Side-chain replacements in a minibinder against UPF0225 protein K8W24_07600

The target is UPF0225 protein K8W24_07600 from Actinomycetes.

Target sequence: MADSPVPLPDDARCPCGSGDVLGACCGPVLRRERRAPTAEALMRSRYTAFAVRDLEHLLRSWHPTTAPSREDLAASLAEEVRWLRLEIHSTTAGGPFDDAGTVEFTAISKGPGGRAVQHEISRFVREDGVWLYLDGRVD

Starting binder: MSAPIALYRLWKRIRESLERGEGVTVYMRGFRPSALERVIEQRLAYLRRKGVTVRSFSREVEGDYAVFRIELEYRGRVREIRVYLDLTDQ

Backbone model:
Amino acid sequence: MADSPVPLPDDARCPCGSGDVLGACCGPVLRRERRAPTAEALMRSRYTAFAVRDLEHLLRSWHPTTAPSREDLAASLAEEVRWLRLEIHSTTAGGPFDDAGTVEFTAISKGPGGRAVQHEISRFVREDGVWLYLDGRVD
Amino acid sequence: MSAPIALYRLWKRIRESLERGEGVTVYMRGFRPSALERVIEQRLAYLRRKGVTVRSFSREVEGDYAVFRIELEYRGRVREIRVYLDLTDQ
Repeated sequence: MADSPVPLPDDARCPCGSGDVLGACCGPVLRRERRAPTAEALMRSRYTAFAVRDLEHLLRSWHPTTAPSREDLAASLAEEVRWLRLEIHSTTAGGPFDDAGTVEFTAISKGPGGRAVQHEISRFVREDGVWLYLDGRVD
Repeated sequence: MSAPIALYRLWKRIRESLERGEGVTVYMRGFRPSALERVIEQRLAYLRRKGVTVRSFSREVEGDYAVFRIELEYRGRVREIRVYLDLTDQ
């Protein structure tokens, strides 16, 4: 079970906590029907990809200079971790016409060791019209 | 969001150390020292519930690293886990 995608219908609430259904939020981005228009939209889509174990979206949206190997990422996604909540606190730049931006967020999960709370400031860059995750720092 | 991969790697090395009874050294980046300490403390609490004795846990700064030293006893063997957290890109 740990390494399988977790399918969700488009009328399910989006895991990212935006308040929209998946089909009106992260779904089209995961399916490549649209590009994430902002760093925040990419962040939400990446959180959702972790939650549904969408390996390909995570690899595709990761900057090549910082990306993990496919093998490491797949193994990480196979862990028995349930993603519970994403709370976005602030953004700096990252708009539709910017080339860089940051997103500050807290992500909450539950795994074998219990509940984990991760507060991070993530950096994003836009290259050739495509937002990519660069890296982040966990506080 | 890169923390899940980094932590997965750390937990894997700790599991292997427990299985083999051997110490291990891990290099990491992308965390503030207090954040990594908090996550390690949570993992250690979990390991205690699984029958692992945590003999010591400390953090010191050595040059460009925060160095975490964890001494674990399991199945009658003691080993040291050292985690070097790179501070140069903080």

Every structure and every effect on binding described here comes from computation, not from measurement.

Problem: The starting binder is the first incumbent, the design to beat. What do the replacements A3R and Q42S do to it?

Solution: They cause a large predicted loss. Binder A3 had rested against target Q118, and binder Q42 had hydrogen-bonded to the backbone of target R115. The mutant cannot be placed reliably. Arginine may crowd the alanine's site, but either replacement could be responsible.

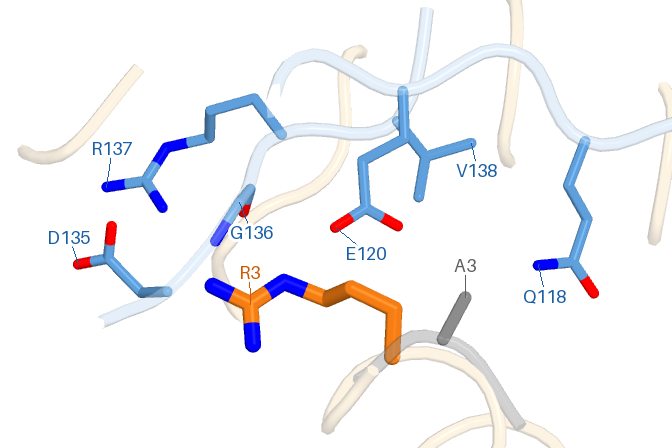
A3R overlaid on the incumbent's pose near target Q118 and E120, with the old side chain gray, the new one orange and target residues blue. Each close-up shows one of several predicted models, with close polar atoms joined by dashes; the text follows the consensus of the predictions, so the two can differ.

Problem: How does R49A, in binder helix 2, compare with the incumbent?

Solution: Predicted binding is essentially unchanged, so the incumbent stays. Arginine only grazes target G113, and alanine makes no lasting contact, suggesting there is little to lose.

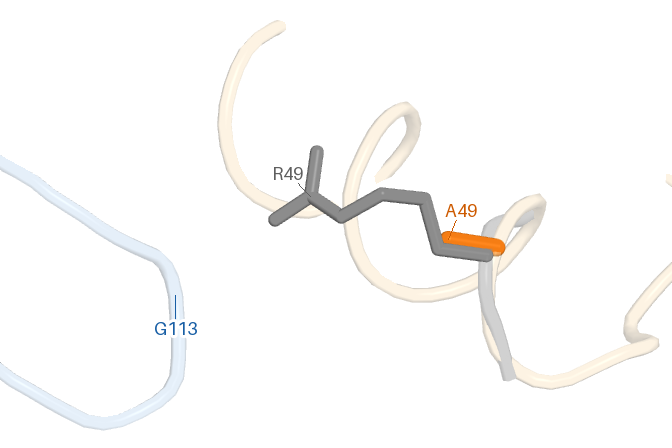
R49A beside target G113.

Problem: What follows from combining Y8I, G30Y and Q42H?

Solution: A large predicted loss follows, with no dependable bound arrangement. In the incumbent, Y8 lies against target A75, S76 and E79, G30 bonds backbone to backbone with target V138, and Q42 bonds to target R115. All are interface positions, so the blame cannot be divided.

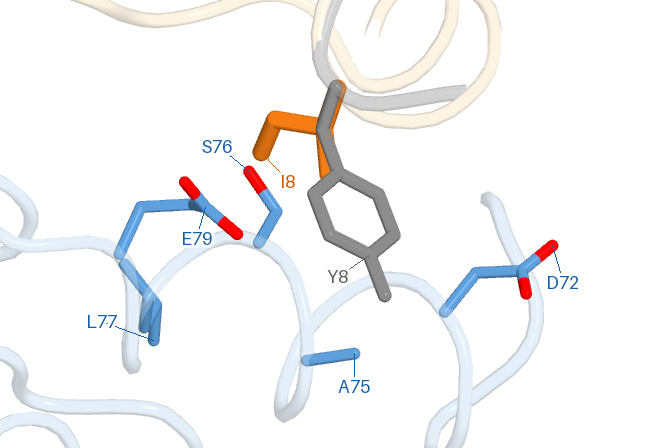
Y8I overlaid on the incumbent's pose near target A75, S76 and E79.

Problem: How does a mutant with R15K, A35M and Q42R fare?

Solution: It suffers a large predicted loss, and its placement is uncertain. Binder R15 had no stable contact, but A35 sat against target V138 and D139. Methionine may be too long there, or arginine may fail to reproduce the bond from binder Q42 to target R115.

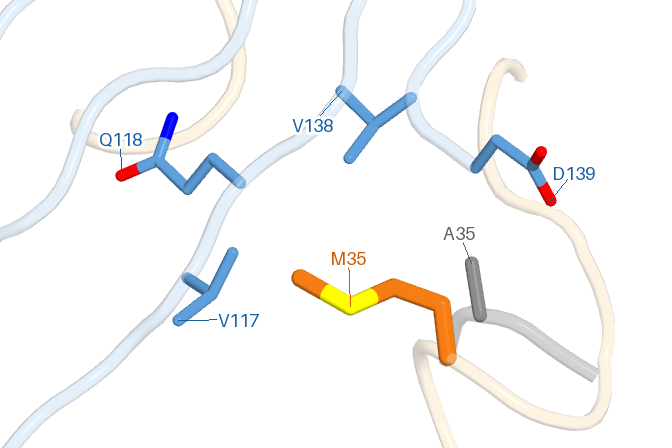
A35M near target V138 and D139.

Problem: What does reversing a charge with R49E do?

Solution: It makes no appreciable predicted difference and is not kept. Glutamate gives up the faint touch on target G113, as alanine does, so charge here appears unimportant.

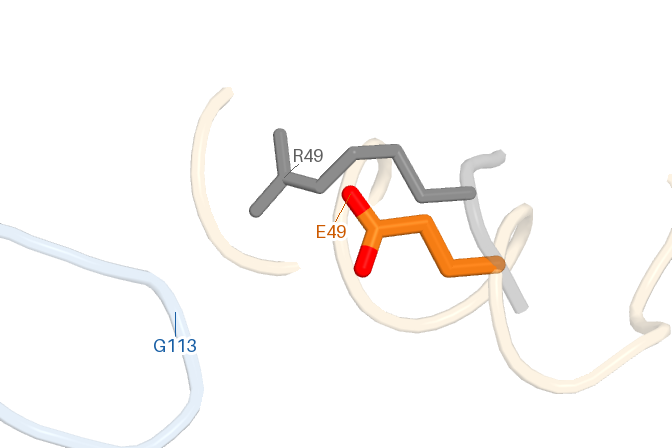
R49E beside target G113.

Problem: What is the effect of Y8R, in binder helix 1?

Solution: The predicted loss is large. Tyrosine had covered target A75, S76 and E79, and with arginine no convincing complex emerges. A flexible, charged chain apparently cannot substitute for the ring's broad surface, even beside a glutamate.

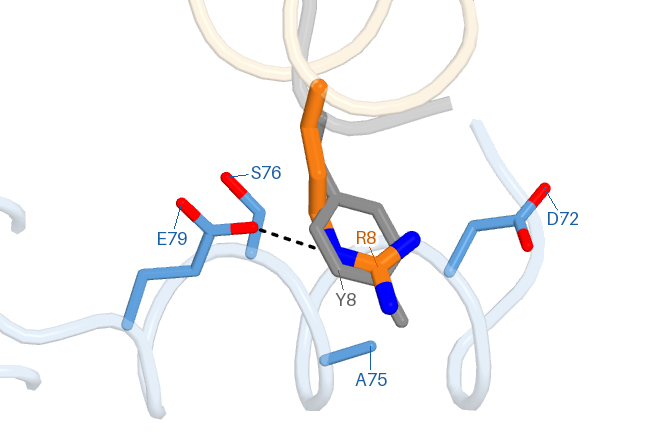
Y8R near target A75, S76 and E79.

Problem: How does the binder respond to the loop replacement F31V?

Solution: It shows a large predicted loss. Phenylalanine had leaned on target V138, whereas the mutant has no reliable placement. Valine may be too short to reach or to brace the loop.

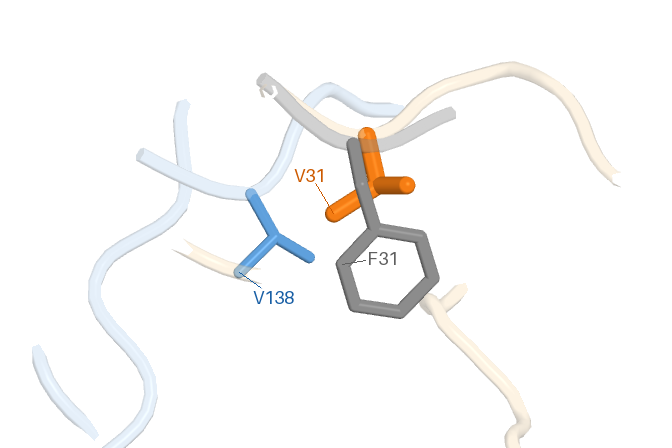
F31V overlaid on the incumbent's pose beside target V138.

Problem: What does M1F do at the binder's N-terminus?

Solution: It brings a predicted gain and becomes the incumbent. Phenylalanine keeps methionine's contacts with target M43, Y47, F50, W83 and F105 and its backbone hydrogen bond to target Y133. It also reaches target A107 and adds a backbone bond to target S122. A rigid ring plausibly fills this aromatic pocket better.

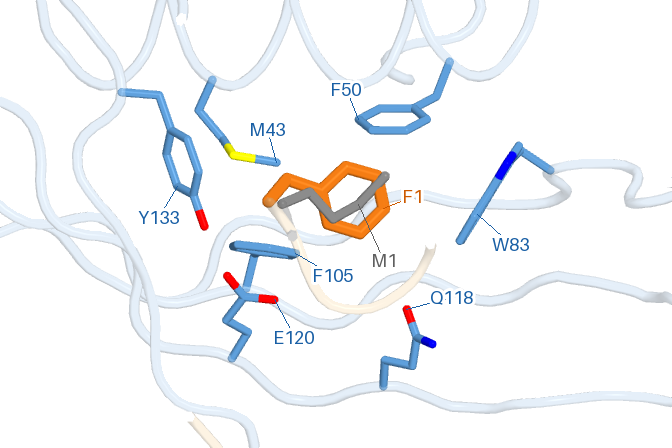
M1F among target M43, F50, W83 and F105.

Problem: What happens when W11R and V39N are added?

Solution: The result is a predicted gain, and both are carried forward. Neither old side chain engaged the target steadily. Now binder R11 forms a salt bridge with target E79, and binder N39 hydrogen-bonds to target Q118. Either polar link may explain the gain, which comes although binder F1 loses contact with target Y47 and S122.

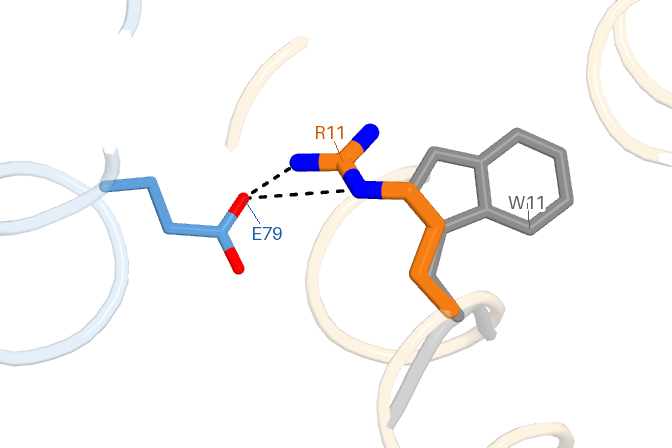
W11R beside target E79.

Problem: How do F1W and Q90Y, at the binder's two ends, perform?

Solution: Together they give a predicted loss. Tryptophan adds target Y47 and E120 to its neighbors, and tyrosine settles on target G136 and R137, where glutamine only brushed R137. However, binder A3 leaves target Q118 and binder I5 leaves target W62, so the bigger ring at position 1 may displace helix 1.

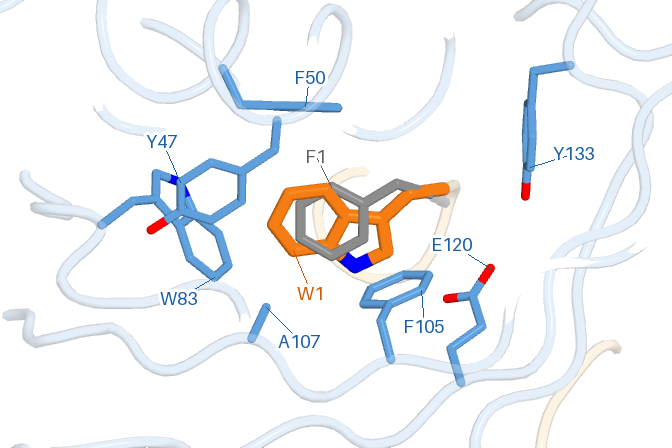
F1W among target Y47, F50, W83 and E120.

Problem: What comes of F1M, G30K and Q42N?

Solution: A large predicted loss results. Methionine lacks phenylalanine's contact with target A107 and its backbone bond to target Y133, while the shorter asparagine loses target R115. Lysine retains the backbone bond to target V138 and pairs with target D135, but approaches the like charge of target R123. The new salt bridge evidently does not compensate.

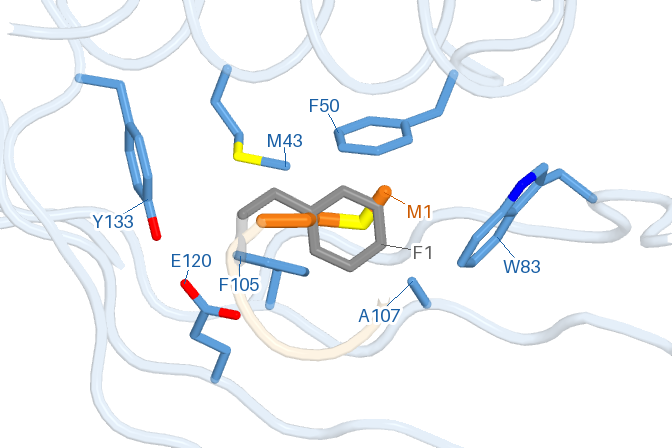
F1M among target F50, W83, A107 and Y133.

Problem: Where do F1R and R38S leave the binder?

Solution: They leave it with a large predicted loss and no trustworthy placement. Putting a charge in phenylalanine's nonpolar pocket is probably costly, and serine may not reach the backbone of target D139 as binder R38 did.

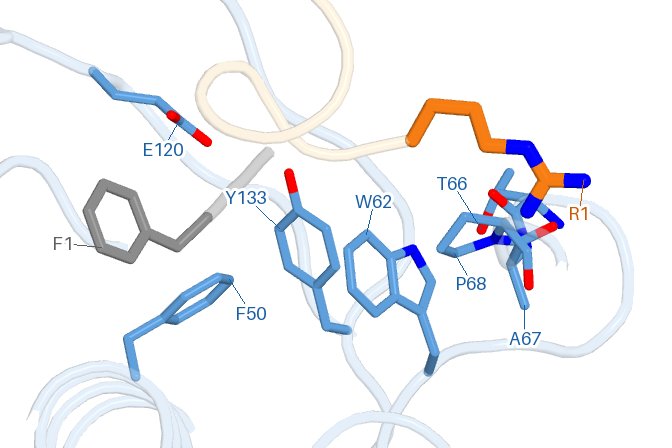
F1R overlaid on the incumbent's pose near target F50, W62 and Y133.

Problem: Do R15K and R32M change anything?

Solution: The prediction stays about level, and neither is kept. Lysine drops a marginal contact with target E79. Methionine preserves binder R32's packing against target R137 and D139 and its backbone bond to target V138. Removing the positive charge near target R137 brings no evident benefit.

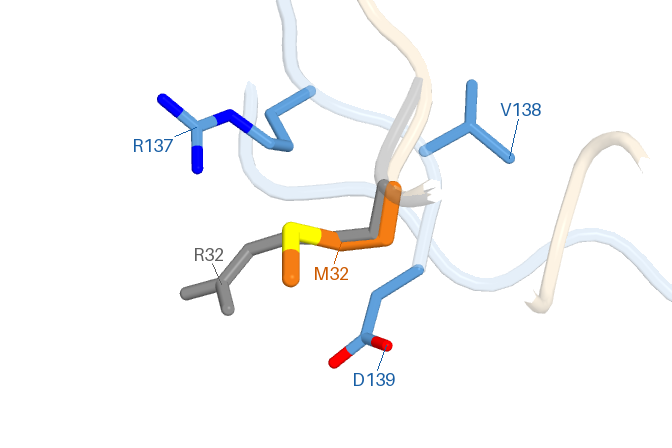
R32M beside target R137, V138 and D139.

Problem: What is the outcome of F1L, Y46R and Q90G?

Solution: This mutant takes a large predicted loss. Leucine stays in the pocket but misses target A107 and the bond to target Y133. Arginine only skims target P112 and G113, where tyrosine lay firmly, and glycine loses a light touch on target R137. Removing either ring could account for the result.

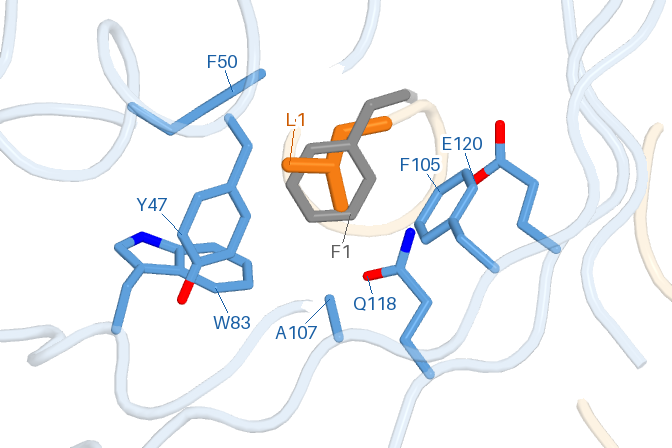
F1L among target F50, W83, F105 and A107.

Problem: How do S2L, R9K and R13A, all in binder helix 1, fare?

Solution: They yield a predicted gain, making this mutant the incumbent. Leucine gives up serine's side-chain hydrogen bond to target Y133, keeps the backbone bonds to target E120 and Y133, and meets target V138. Lysine retains the salt bridge to target D72 and also packs against it. Position 13 has no lasting contact either way. The added packing may be the cause, though no replacement is tested alone.

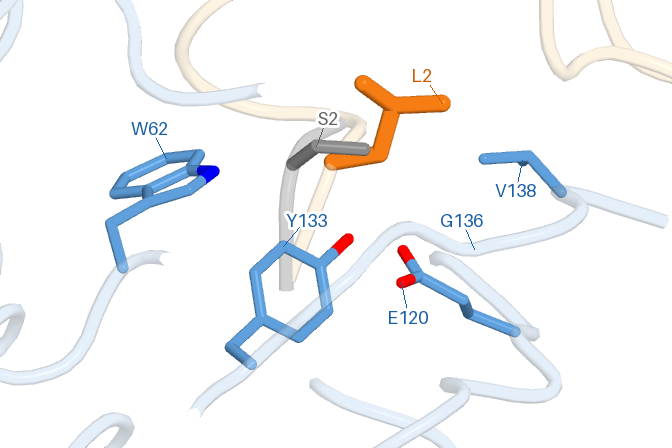
S2L near target E120, Y133 and V138.

Problem: What does adding a hydroxyl through F1Y do?

Solution: It produces a large predicted loss. Tyrosine picks up target M43 and E120 but loses target F50 and the backbone bond to target Y133. Binder L2 and A3 also part from target V138 and Q118, respectively. The pocket seems unable to house the hydroxyl without shifting the binder's N-terminus.

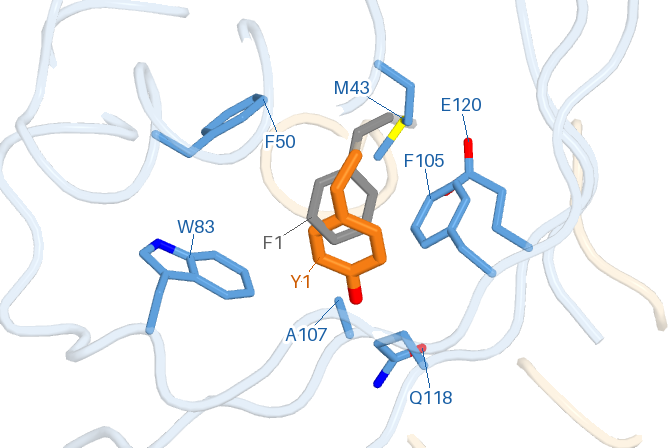
F1Y among target M43, F50, W83 and E120.

Problem: How does F31E with R49N compare with the incumbent?

Solution: There is a large predicted loss, and no credible complex forms in the model. Binder R49 only brushed target P112 and G113 and tolerated earlier replacements. The likelier cause is therefore F31E, which puts a charge where a ring met nonpolar target V138.

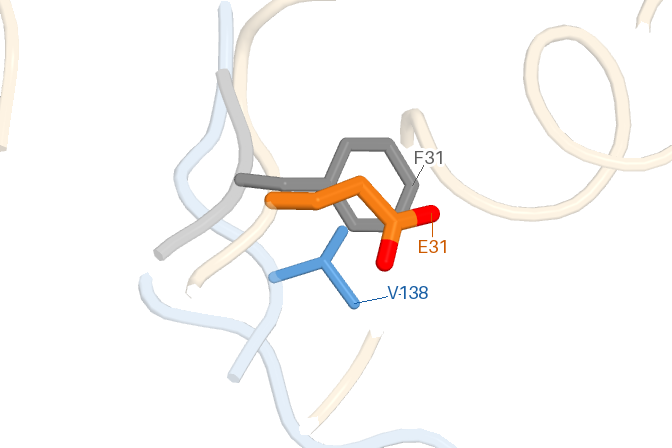
F31E beside target V138.

Problem: What do A3F, Y8N and R32Q do together?

Solution: They lead to a large predicted loss. Binder F3 reaches beyond target Q118 to W83, F105, A107 and V138, but binder N8 loses target A75, and binder Q32 loses target R137. Binder I5 also leaves target P68 and D72, suggesting that helix 1 shifts. The loss of the position 8 ring may contribute, as with Y8R.

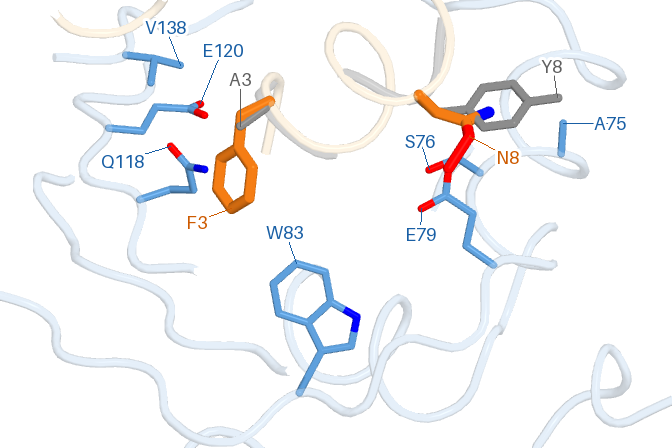
A3F and Y8N near target A75, S76, E79, W83 and Q118.

Problem: What is the effect of R32H and N39H?

Solution: The pair gives a predicted loss. Binder H32 keeps the backbone bond to target V138 but no longer lies against target R137. Binder H39 merely grazes target V117 and Q118, without asparagine's hydrogen bond. Either missing interaction could matter.

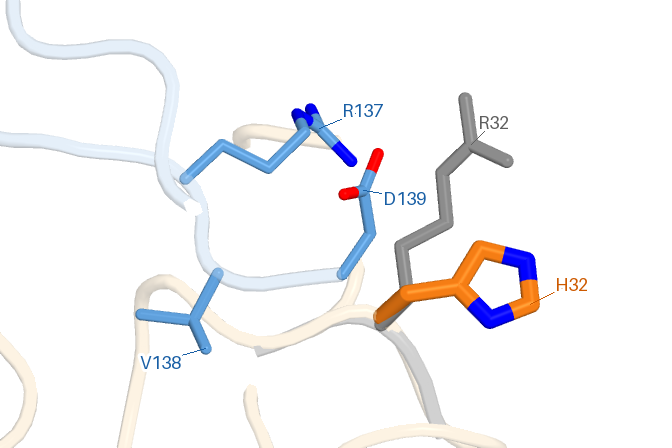
R32H beside target R137, V138 and D139.

The best design overall carries M1F, S2L, R9K, W11R, R13A and V39N. It shows a large predicted gain over the start, and its interface is modelled with confidence.

Final binder: FLAPIALYKLRKAIRESLERGEGVTVYMRGFRPSALERNIEQRLAYLRRKGVTVRSFSREVEGDYAVFRIELEYRGRVREIRVYLDLTDQ

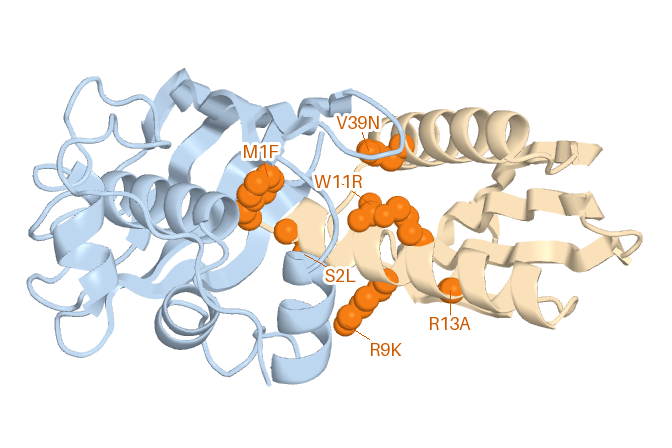
The final complex, with the target pale blue, the binder pale orange and side chains that differ from the start as orange spheres.

The predictions favor phenylalanine at binder position 1, in the pocket of target F50, W83, F105 and A107. Methionine and tyrosine do less well, as do combinations containing tryptophan, leucine or arginine there. Along helix 1, the favored binder has leucine at 2, compact residues at 3 and 4, isoleucine at 5 and tyrosine at 8, with positive charges at 9 and 11 facing target D72 and E79.

Elsewhere, the predictions favor binder F31 against target V138, flanked by backbone hydrogen bonds from positions 30 and 32. Helix 2 offers a small A35, hydrogen bonds from R38, N39 and Q42, and the ring of Y46, although these are tested only in combinations. Binder position 49 is tolerant. The changes to avoid are shrinking or charging the aromatic residues at 1, 8 and 31, and adding bulk that wins local contacts while loosening those of its neighbors.